Interviewer: The target is Mediator of RNA polymerase II transcription subunit 9 from Steinernema carpocapsae, possibly just one domain: MNQDLTNCDRQLEQIRSSVLALLQAFEKGTGAEVKIRLRNVDAVFTEIRKRGAQMKDLENSEEHQHEKIESLKRRIEKKDAFLDLLNKS

The starting binder is a nanobody, numbered sequentially along its chain: QVQLVETGGGLVQAGGSLRLSCAASGSTFNIIEMGWFRQAPGKEREFVATIRLSDGRTYYADSVKGRFTISRDNGKNMVYLQMHSLKPEDTAIYYCAALDLELLSTSSPFDYWGQGTQVTVSS

This is the structural model for those sequences.
């Protein structure tokens, strides 16, 4: 199951809900409510960025870094071999 | 579900101080903002202060700036409102409120509300 697509849809809905509430406050609320709703939108974005950064930190753990380095080395070797073929032609 | 419980209300003379506490319990992982609102008799509920749990940034109503301080503990389950230089106009029921990333209701600025604690400032 692809958790990244489900998580992305959930995050988009969170943003949409907070922005909708802000727009409703612009139409029907007070200036104070607009400020609170704007702060809520910022809190949602901040939390999504924070959780994304925490996921990158897990991916960059020492164990994952070693696995990632070996994977990147293999990708570089394949690209270098492909470029060598192009230069011979 | 999240439950919010306020403590620390009471009677105080004008110029005095009080500290309100709010304990959050339950499924608190998605609580991203907490704050305080108040409602005086016959008036609409009004915003007092909020704190962002991710970075500790605060926001205050103009009527309380410089007199009230919102803070949190390291566990993010407790929020405090330190009130100084209290005025009779600060008399109200004070409600703790929390914003849940998984709810984000459009009908109210916050998703969870406590039962409230009475603050009475005598002249």
């Amino acid at each position: 199951m692809n958790q990244d697509l489900t998580n992305c849809d959930r995050q988009l809905e969170q943003i949409r809900s907070s922005v909708l509430a802000l727009l409703q406050a612009f139409e029907k609320g007070t200036g104070a409510e607009v400020k609170i709703r704007l702060r809520n939108v910022d809190a949602v974005f901040t939390e999504i960025r924070k959780r994304g950064a925490q996921m990158k930190d897990l991916e960059n753990s020492e164990e994952h870094q070693h696995e990632k380095i070996e994977s990147l080395k293999r990708r570089i070797e394949k690209k270098d071999a492909f470029l060598d073929l192009l230069n011979k032609s | 579900q999240v439950q919010l419980v306020e403590t620390g209300g009471g009677l105080v003379q004008a110029g005095g101080s009080l500290r309100l506490s709010c304990a959050a319990s339950g499924s608190t992982f998605n609580i991203i903002e907490m704050g305080w609102f108040r409602q005086a008799p016959g008036k609409e509920r009004e915003f007092v202060a909020t704190i962002r749990l991710s970075d500790g940034r605060t926001y205050y109503a103009d009527s309380v700036k410089g007199r009230f301080t919102i803070s949190r503990d390291n566990g993010k389950n407790m929020v405090y409102l330190q009130m100084h230089s209290l005025k009779p106009e600060d008399t109200a029921i004070y409600y703790c409120a929390a914003l849940d990333l998984e709810l984000l209701s459009t009908s109210s600025p916050f998703d969870y509300w406590g039962q409230g604690t009475q603050v009475t400032v005598s002249s």

Where does it sit?

Designer: On a helical surface. The nanobody's CDR1 lies along target residues A43 to R51, CDR2 meets R39 and D42, and CDR3 reaches from R10 and Q14 across to R37 and N40. Every structure and binding outcome here is a prediction, with nothing measured. Each variant is compared with the reference, the best design so far.

Interviewer: What happens with T106->E and P109->D in CDR3?

Designer: The variant ranks far worse and cannot be placed reliably. In the reference, T106 rests against target A21 and P109 against R37, while their backbones hydrogen-bond to R37 and N40. Acids might seem suited to an arginine, but losing proline's rigidity or burying charge could disrupt this loop.

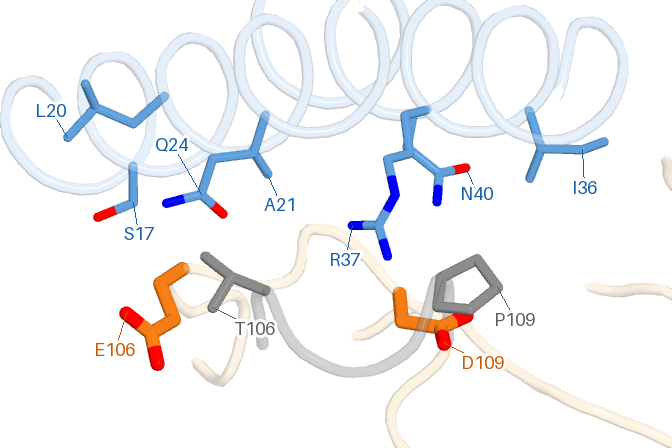
T106->E and P109->D near target A21, R37 and N40, with old side chains gray, new ones orange and target residues blue. These views use one predicted model apiece and draw its polar contacts as dashes; a bond that most other predictions lack is treated as absent in the text.

Interviewer: And Y59->R in CDR2?

Designer: It is predicted to be strongly deleterious, leaving the pose uncertain. The tyrosine lies against target K35, I36 and R39. Arginine probably suits that spot poorly, trading an aromatic surface for positive charge among basic neighbours.

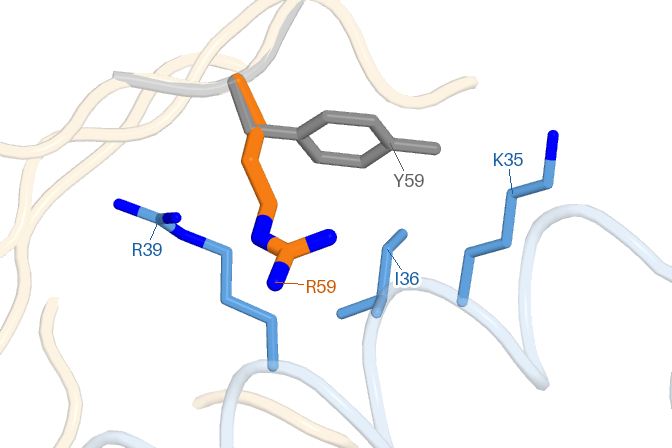
Y59->R laid onto the reference pose, beside target K35, I36 and R39.

Interviewer: How does I32->F in CDR1 fare?

Designer: It ranks far lower, with no dependable binding geometry. I32 nestles against target A43, V44 and E47. Phenylalanine is also hydrophobic, so its size or shape is the likely problem.

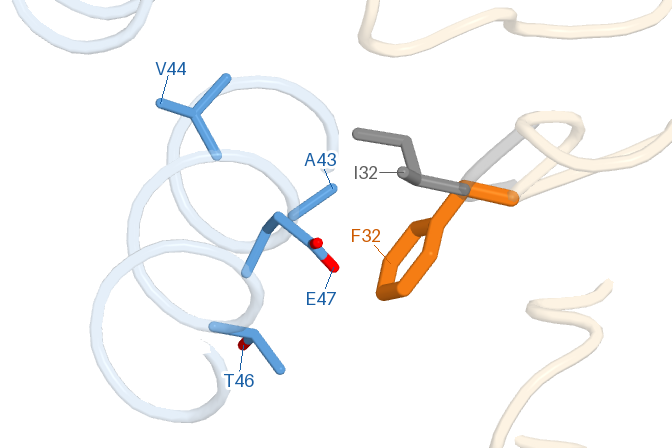
I32->F with target A43, V44, T46 and E47.

Interviewer: What about E102->I in CDR3?

Designer: The predicted effect is negative. The glutamate forms a salt bridge with target R10 and a hydrogen bond with Q14. Isoleucine can make neither and only grazes them, which plausibly explains the drop. The binder's Y59 also loses contact with target K35.

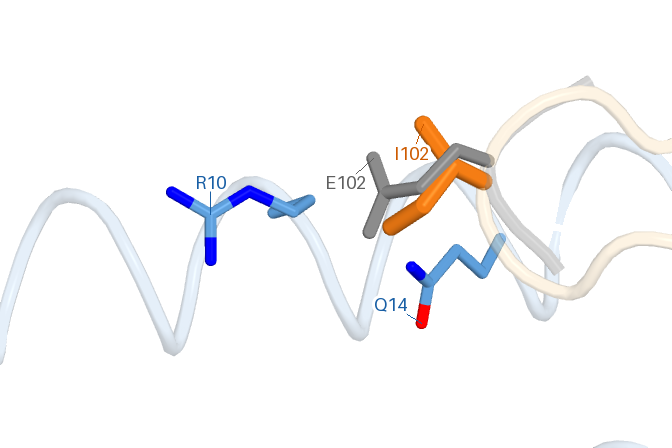
E102->I beside target R10 and Q14.

Interviewer: Suppose I32->S comes with T58->S in CDR2?

Designer: That variant ranks worse. S32 loses isoleucine's contacts, and position 58 gives up a faint one with target R39. The binder's F29 and N30 also let go of target R51, although F47, T50 and F110 gain contacts elsewhere. CDR1 seems to loosen, but the two changes aren't separated here.

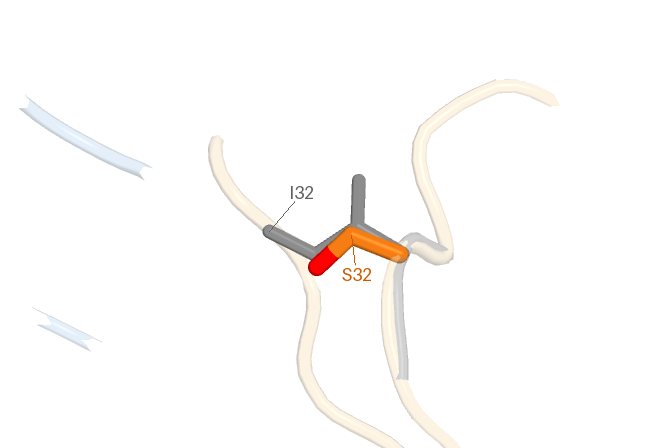
I32->S, with the old binder laid onto the new pose and no target residue near enough to draw.

Interviewer: And E102->L with S107->N, both in CDR3?

Designer: The pair is predicted to bind worse. Leucine loses the salt bridge to target R10 and the hydrogen bond to Q14, and Y59 again leaves target K35. Position 107 only brushes target R37 either way. The resemblance to E102->I points toward the lost polar contacts.

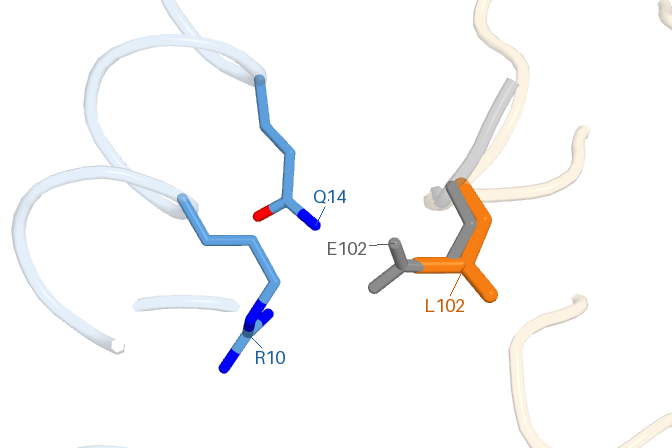
E102->L beside target R10 and Q14.

Interviewer: What comes of T58->R in CDR2 with L99->E in CDR3?

Designer: They rank far worse, and no trustworthy pose emerges. L99 sits against target N40, where glutamate could mean burying a charge. T58 lies at the edge of target R39, which might repel another arginine. Either could be responsible.

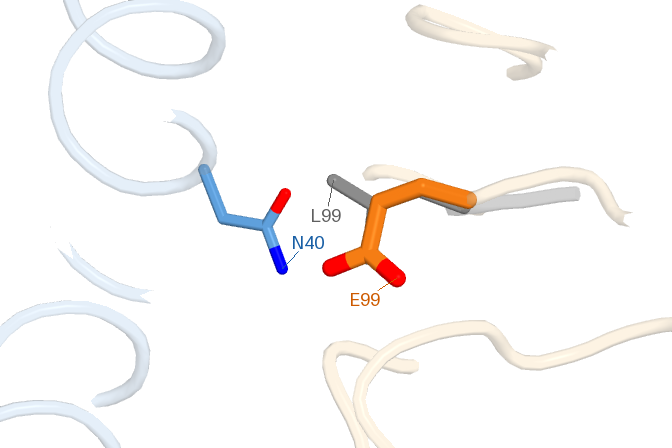
L99->E beside target N40.

Interviewer: What does F29->W do in CDR1?

Designer: It is predicted to be neutral, so the reference keeps F29. Tryptophan loses the ring's contact with target R51 but retains the backbone hydrogen bond to it. That suggests the phenylalanine's contact is dispensable, at least with another aromatic residue in its place.

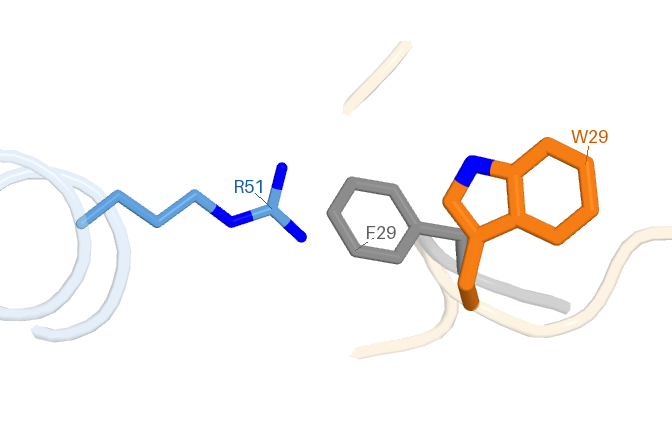
F29->W beside target R51.

Interviewer: How about L53->S in CDR2 with T106->L in CDR3?

Designer: This variant ranks better and becomes the reference. Leucine at 106 keeps the contact with target A21 and the backbone hydrogen bond to R37, and also reaches L20. Position 53 has no consistent target contact before or after, while the binder's E33 eases away from target R39.

Covering more hydrophobic surface is an attractive explanation, but replacing a possibly exposed leucine with serine could help too. Both changes carry forward, and neither can take sole credit.

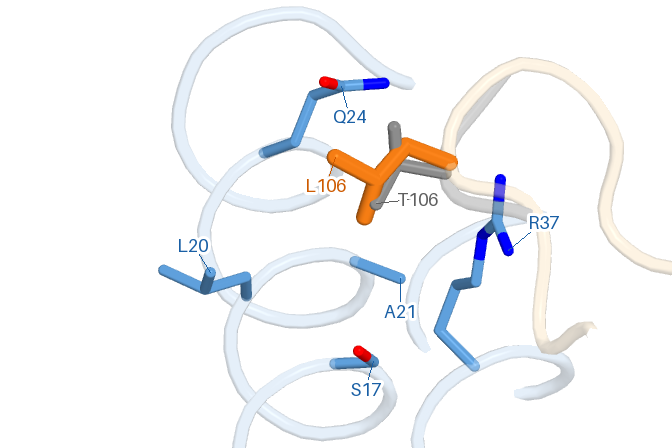
T106->L among target S17, L20, A21, Q24 and R37.

Interviewer: What about S54->I in CDR2 with L99->I in CDR3?

Designer: The predicted effect is strongly negative. I54 settles against target T46 and K50, which serine only skimmed, and E33 returns to target R39. However, I99 mostly withdraws from target N40. The binder's R52 also loses a hydrogen bond to the backbone of target R39, and R57 loses a salt bridge with target D42. Branching near the backbone may distort either loop.

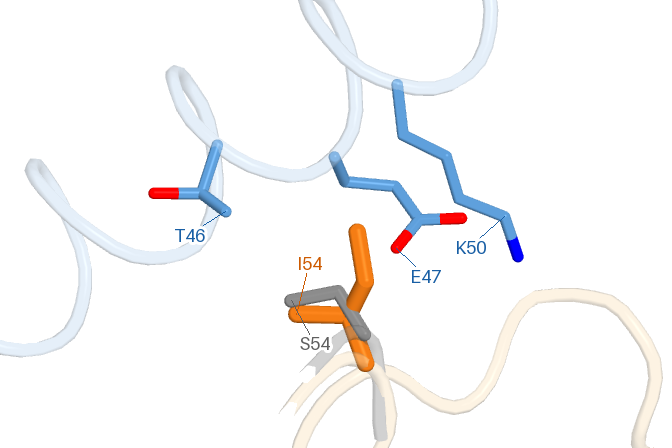
S54->I near target T46, E47 and K50.

Interviewer: And L101->P in CDR3?

Designer: It ranks far lower, with the binder's placement unresolved. L101 lies against target Q14 and V44, and its backbone hydrogen-bonds to Q14. Proline shortens the side chain's reach, removes the backbone NH and restricts the loop, any of which could hurt.

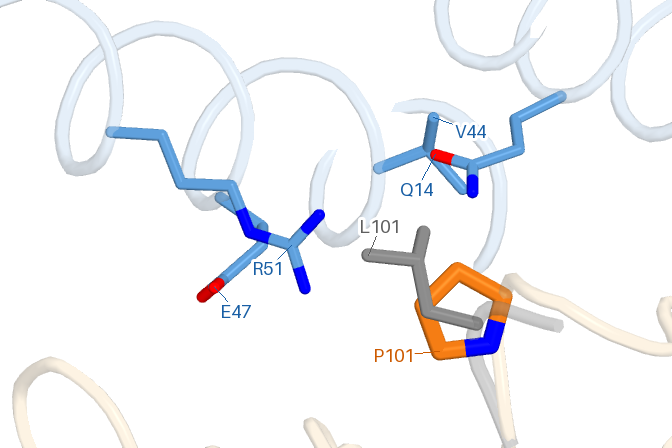
L101->P with target Q14, V44, E47 and R51.

Interviewer: How do S54->Q and the CDR3 change S105->W compare?

Designer: Together they rank worse. Glutamine gains contact with target K50, tryptophan keeps serine's backbone hydrogen bond to target R37, and E33 again leans against target R39. These contacts don't explain the decline.

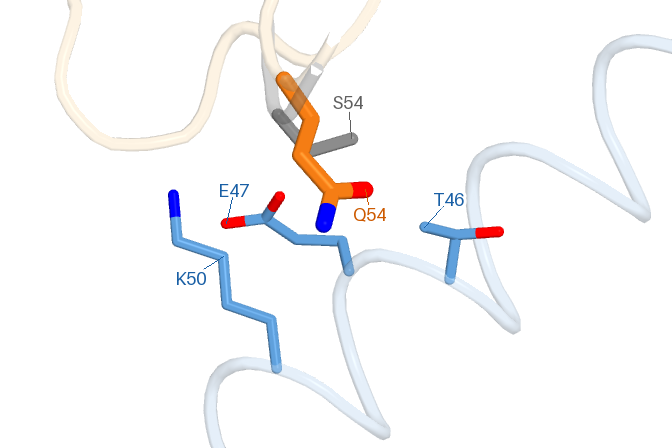
S54->Q near target T46, E47 and K50.

Interviewer: What happens with I32->K and L106->V?

Designer: The variant is predicted to bind much worse. K32 forms a salt bridge with target E47, but gives up isoleucine's hydrophobic fit and sits near the like charge of target K50. V106 keeps target A21 and the backbone bond to R37, while exchanging L20 for S17.

Elsewhere, the binder's F29 and N30 lose contacts with target R51, and F37 with target I36, though E33, R52 and Y59 gain some. The new salt bridge apparently cannot offset the combined losses.

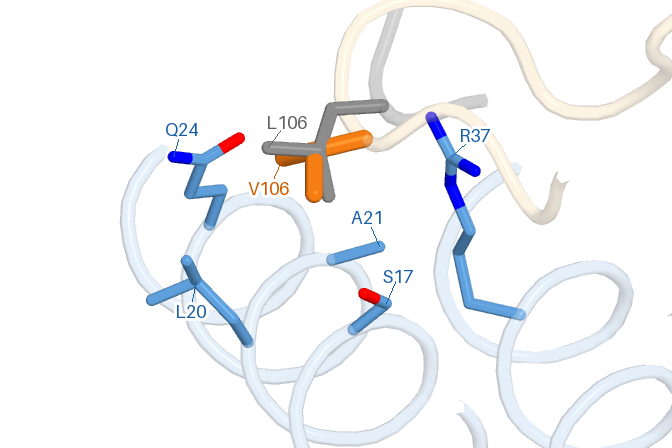
L106->V among target S17, L20, A21, Q24 and R37.

Interviewer: And E33->Q in CDR1?

Designer: It is predicted to be beneficial, and this variant becomes the reference. E33 had a salt bridge with target R39 in the starting design, but by now makes only glancing contact with R39 and A43. Glutamine hydrogen-bonds to target N40 instead. A neutral amide, able to donate as well as accept, probably fits better than a poorly paired charge.

CDR2 adjusts too. R52 gains contact with target T46, and the S54 backbone hydrogen-bonds to target K50. R52 loses its bond to the R39 backbone and some contact with target D42, while R57 loses its salt bridge to D42.

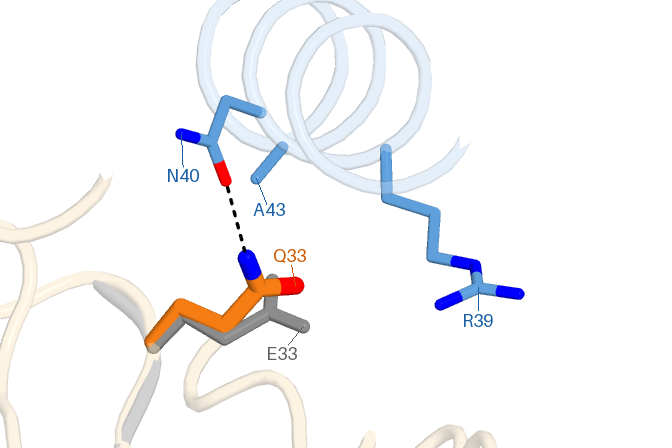
E33->Q near target R39, N40 and A43.

Interviewer: What does I32->S do on its own, on this reference?

Designer: It ranks far worse and yields no convincing pose. Serine is small and polar, and presumably leaves the patch at target A43, V44 and E47 uncovered. Here the change is enough by itself to account for the drop.

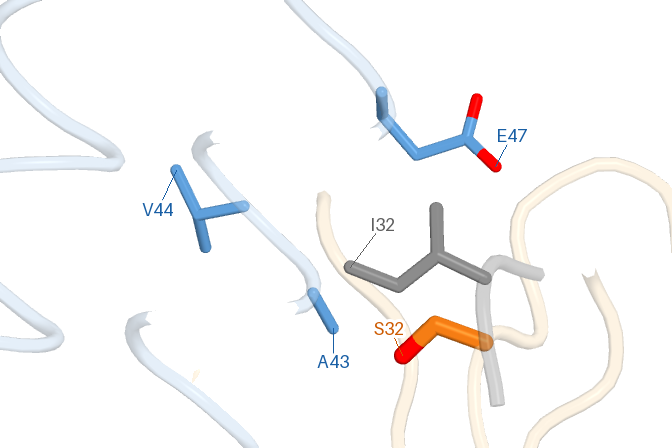
I32->S with target A43, V44 and E47.

Interviewer: And S53->T with F110->D in CDR3?

Designer: They are predicted to be highly deleterious, and the binding mode becomes uncertain. S53 has only marginal contact with target K50, as does F110 with target I36 and N40, so direct contacts explain little. F110 might support CDR3's shape in a way aspartate cannot, though threonine may also contribute.

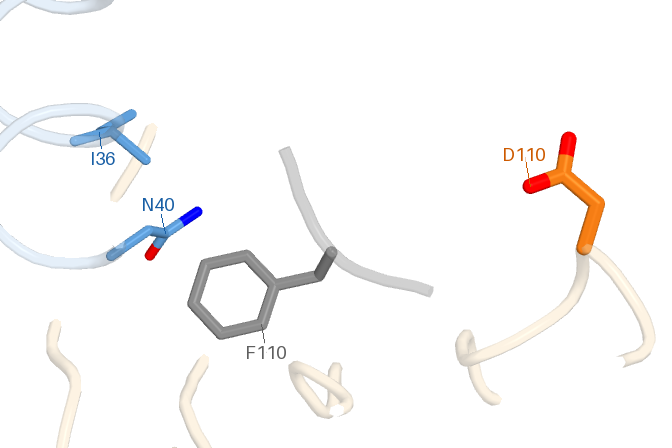
F110->D laid onto the reference pose, near target I36 and N40.

Interviewer: What about E102->Y?

Designer: It ranks about the same, and E102 stays. Tyrosine gives up the salt bridge and the bond to target Q14, but lies against target R10 and hydrogen-bonds to it. Alongside the isoleucine and leucine variants, that suggests this position needs a polar partner for R10, which need not be charged.

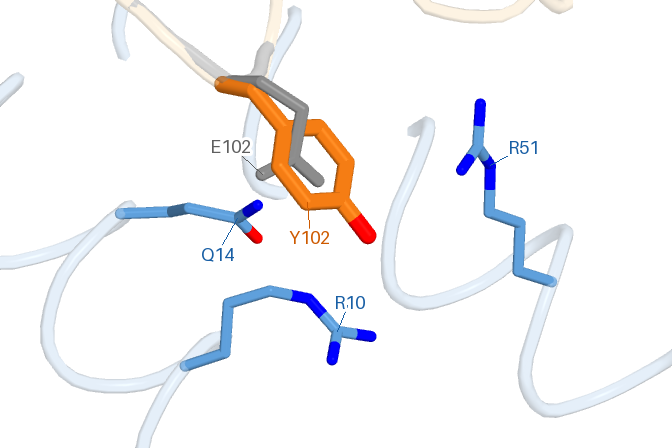
E102->Y with target R10, Q14 and R51.

Interviewer: Which design comes out best overall?

Designer: The one carrying E33->Q, L53->S and T106->L. It ranks far better than the start, and its predicted interface is moderately confident. Its sequence is: QVQLVETGGGLVQAGGSLRLSCAASGSTFNIIQMGWFRQAPGKEREFVATIRSSDGRTYYADSVKGRFTISRDNGKNMVYLQMHSLKPEDTAIYYCAALDLELLSLSSPFDYWGQGTQVTVSS

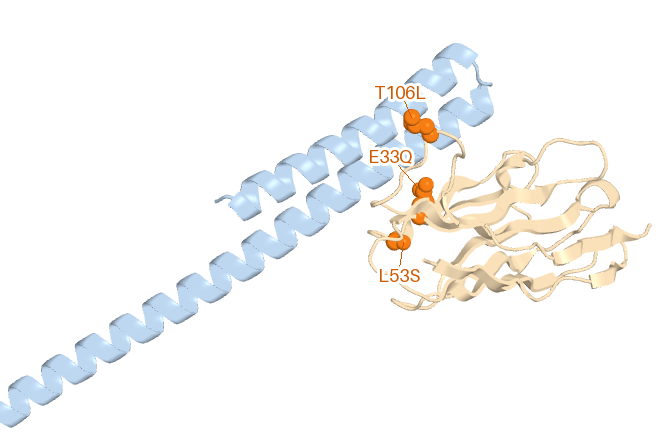
The whole final complex, with the target pale blue, the binder pale orange and side chains that differ from the start as orange spheres.

Interviewer: So what does this target want from a binder?

Designer: The predictions favor well-fitted aliphatic side chains: I32 against target A43 and V44, L101 and L104 against target Q14 and V44, and L99 against target N40. Leucine at 106 covers target L20 and A21, though its advantage appears only together with S53.

Around these, they favor an aromatic Y59 against target R39, a neutral Q33 bonding to target N40, and glutamate or tyrosine at 102 facing target R10. The best model also has R52 pairing with target D42, F29 and N30 holding target R51, and a CDR3 backbone that hydrogen-bonds to target R37 and N40.

They disfavor larger, smaller or charged replacements for I32, arginine at 59, proline at 101 and purely aliphatic residues at 102. Enlarging S54 or adding acids to CDR3 also looks risky, although that evidence comes only from paired changes. Despite this site's many basic residues, shape and well-placed hydrogen bonds appear to be better guides than added charge.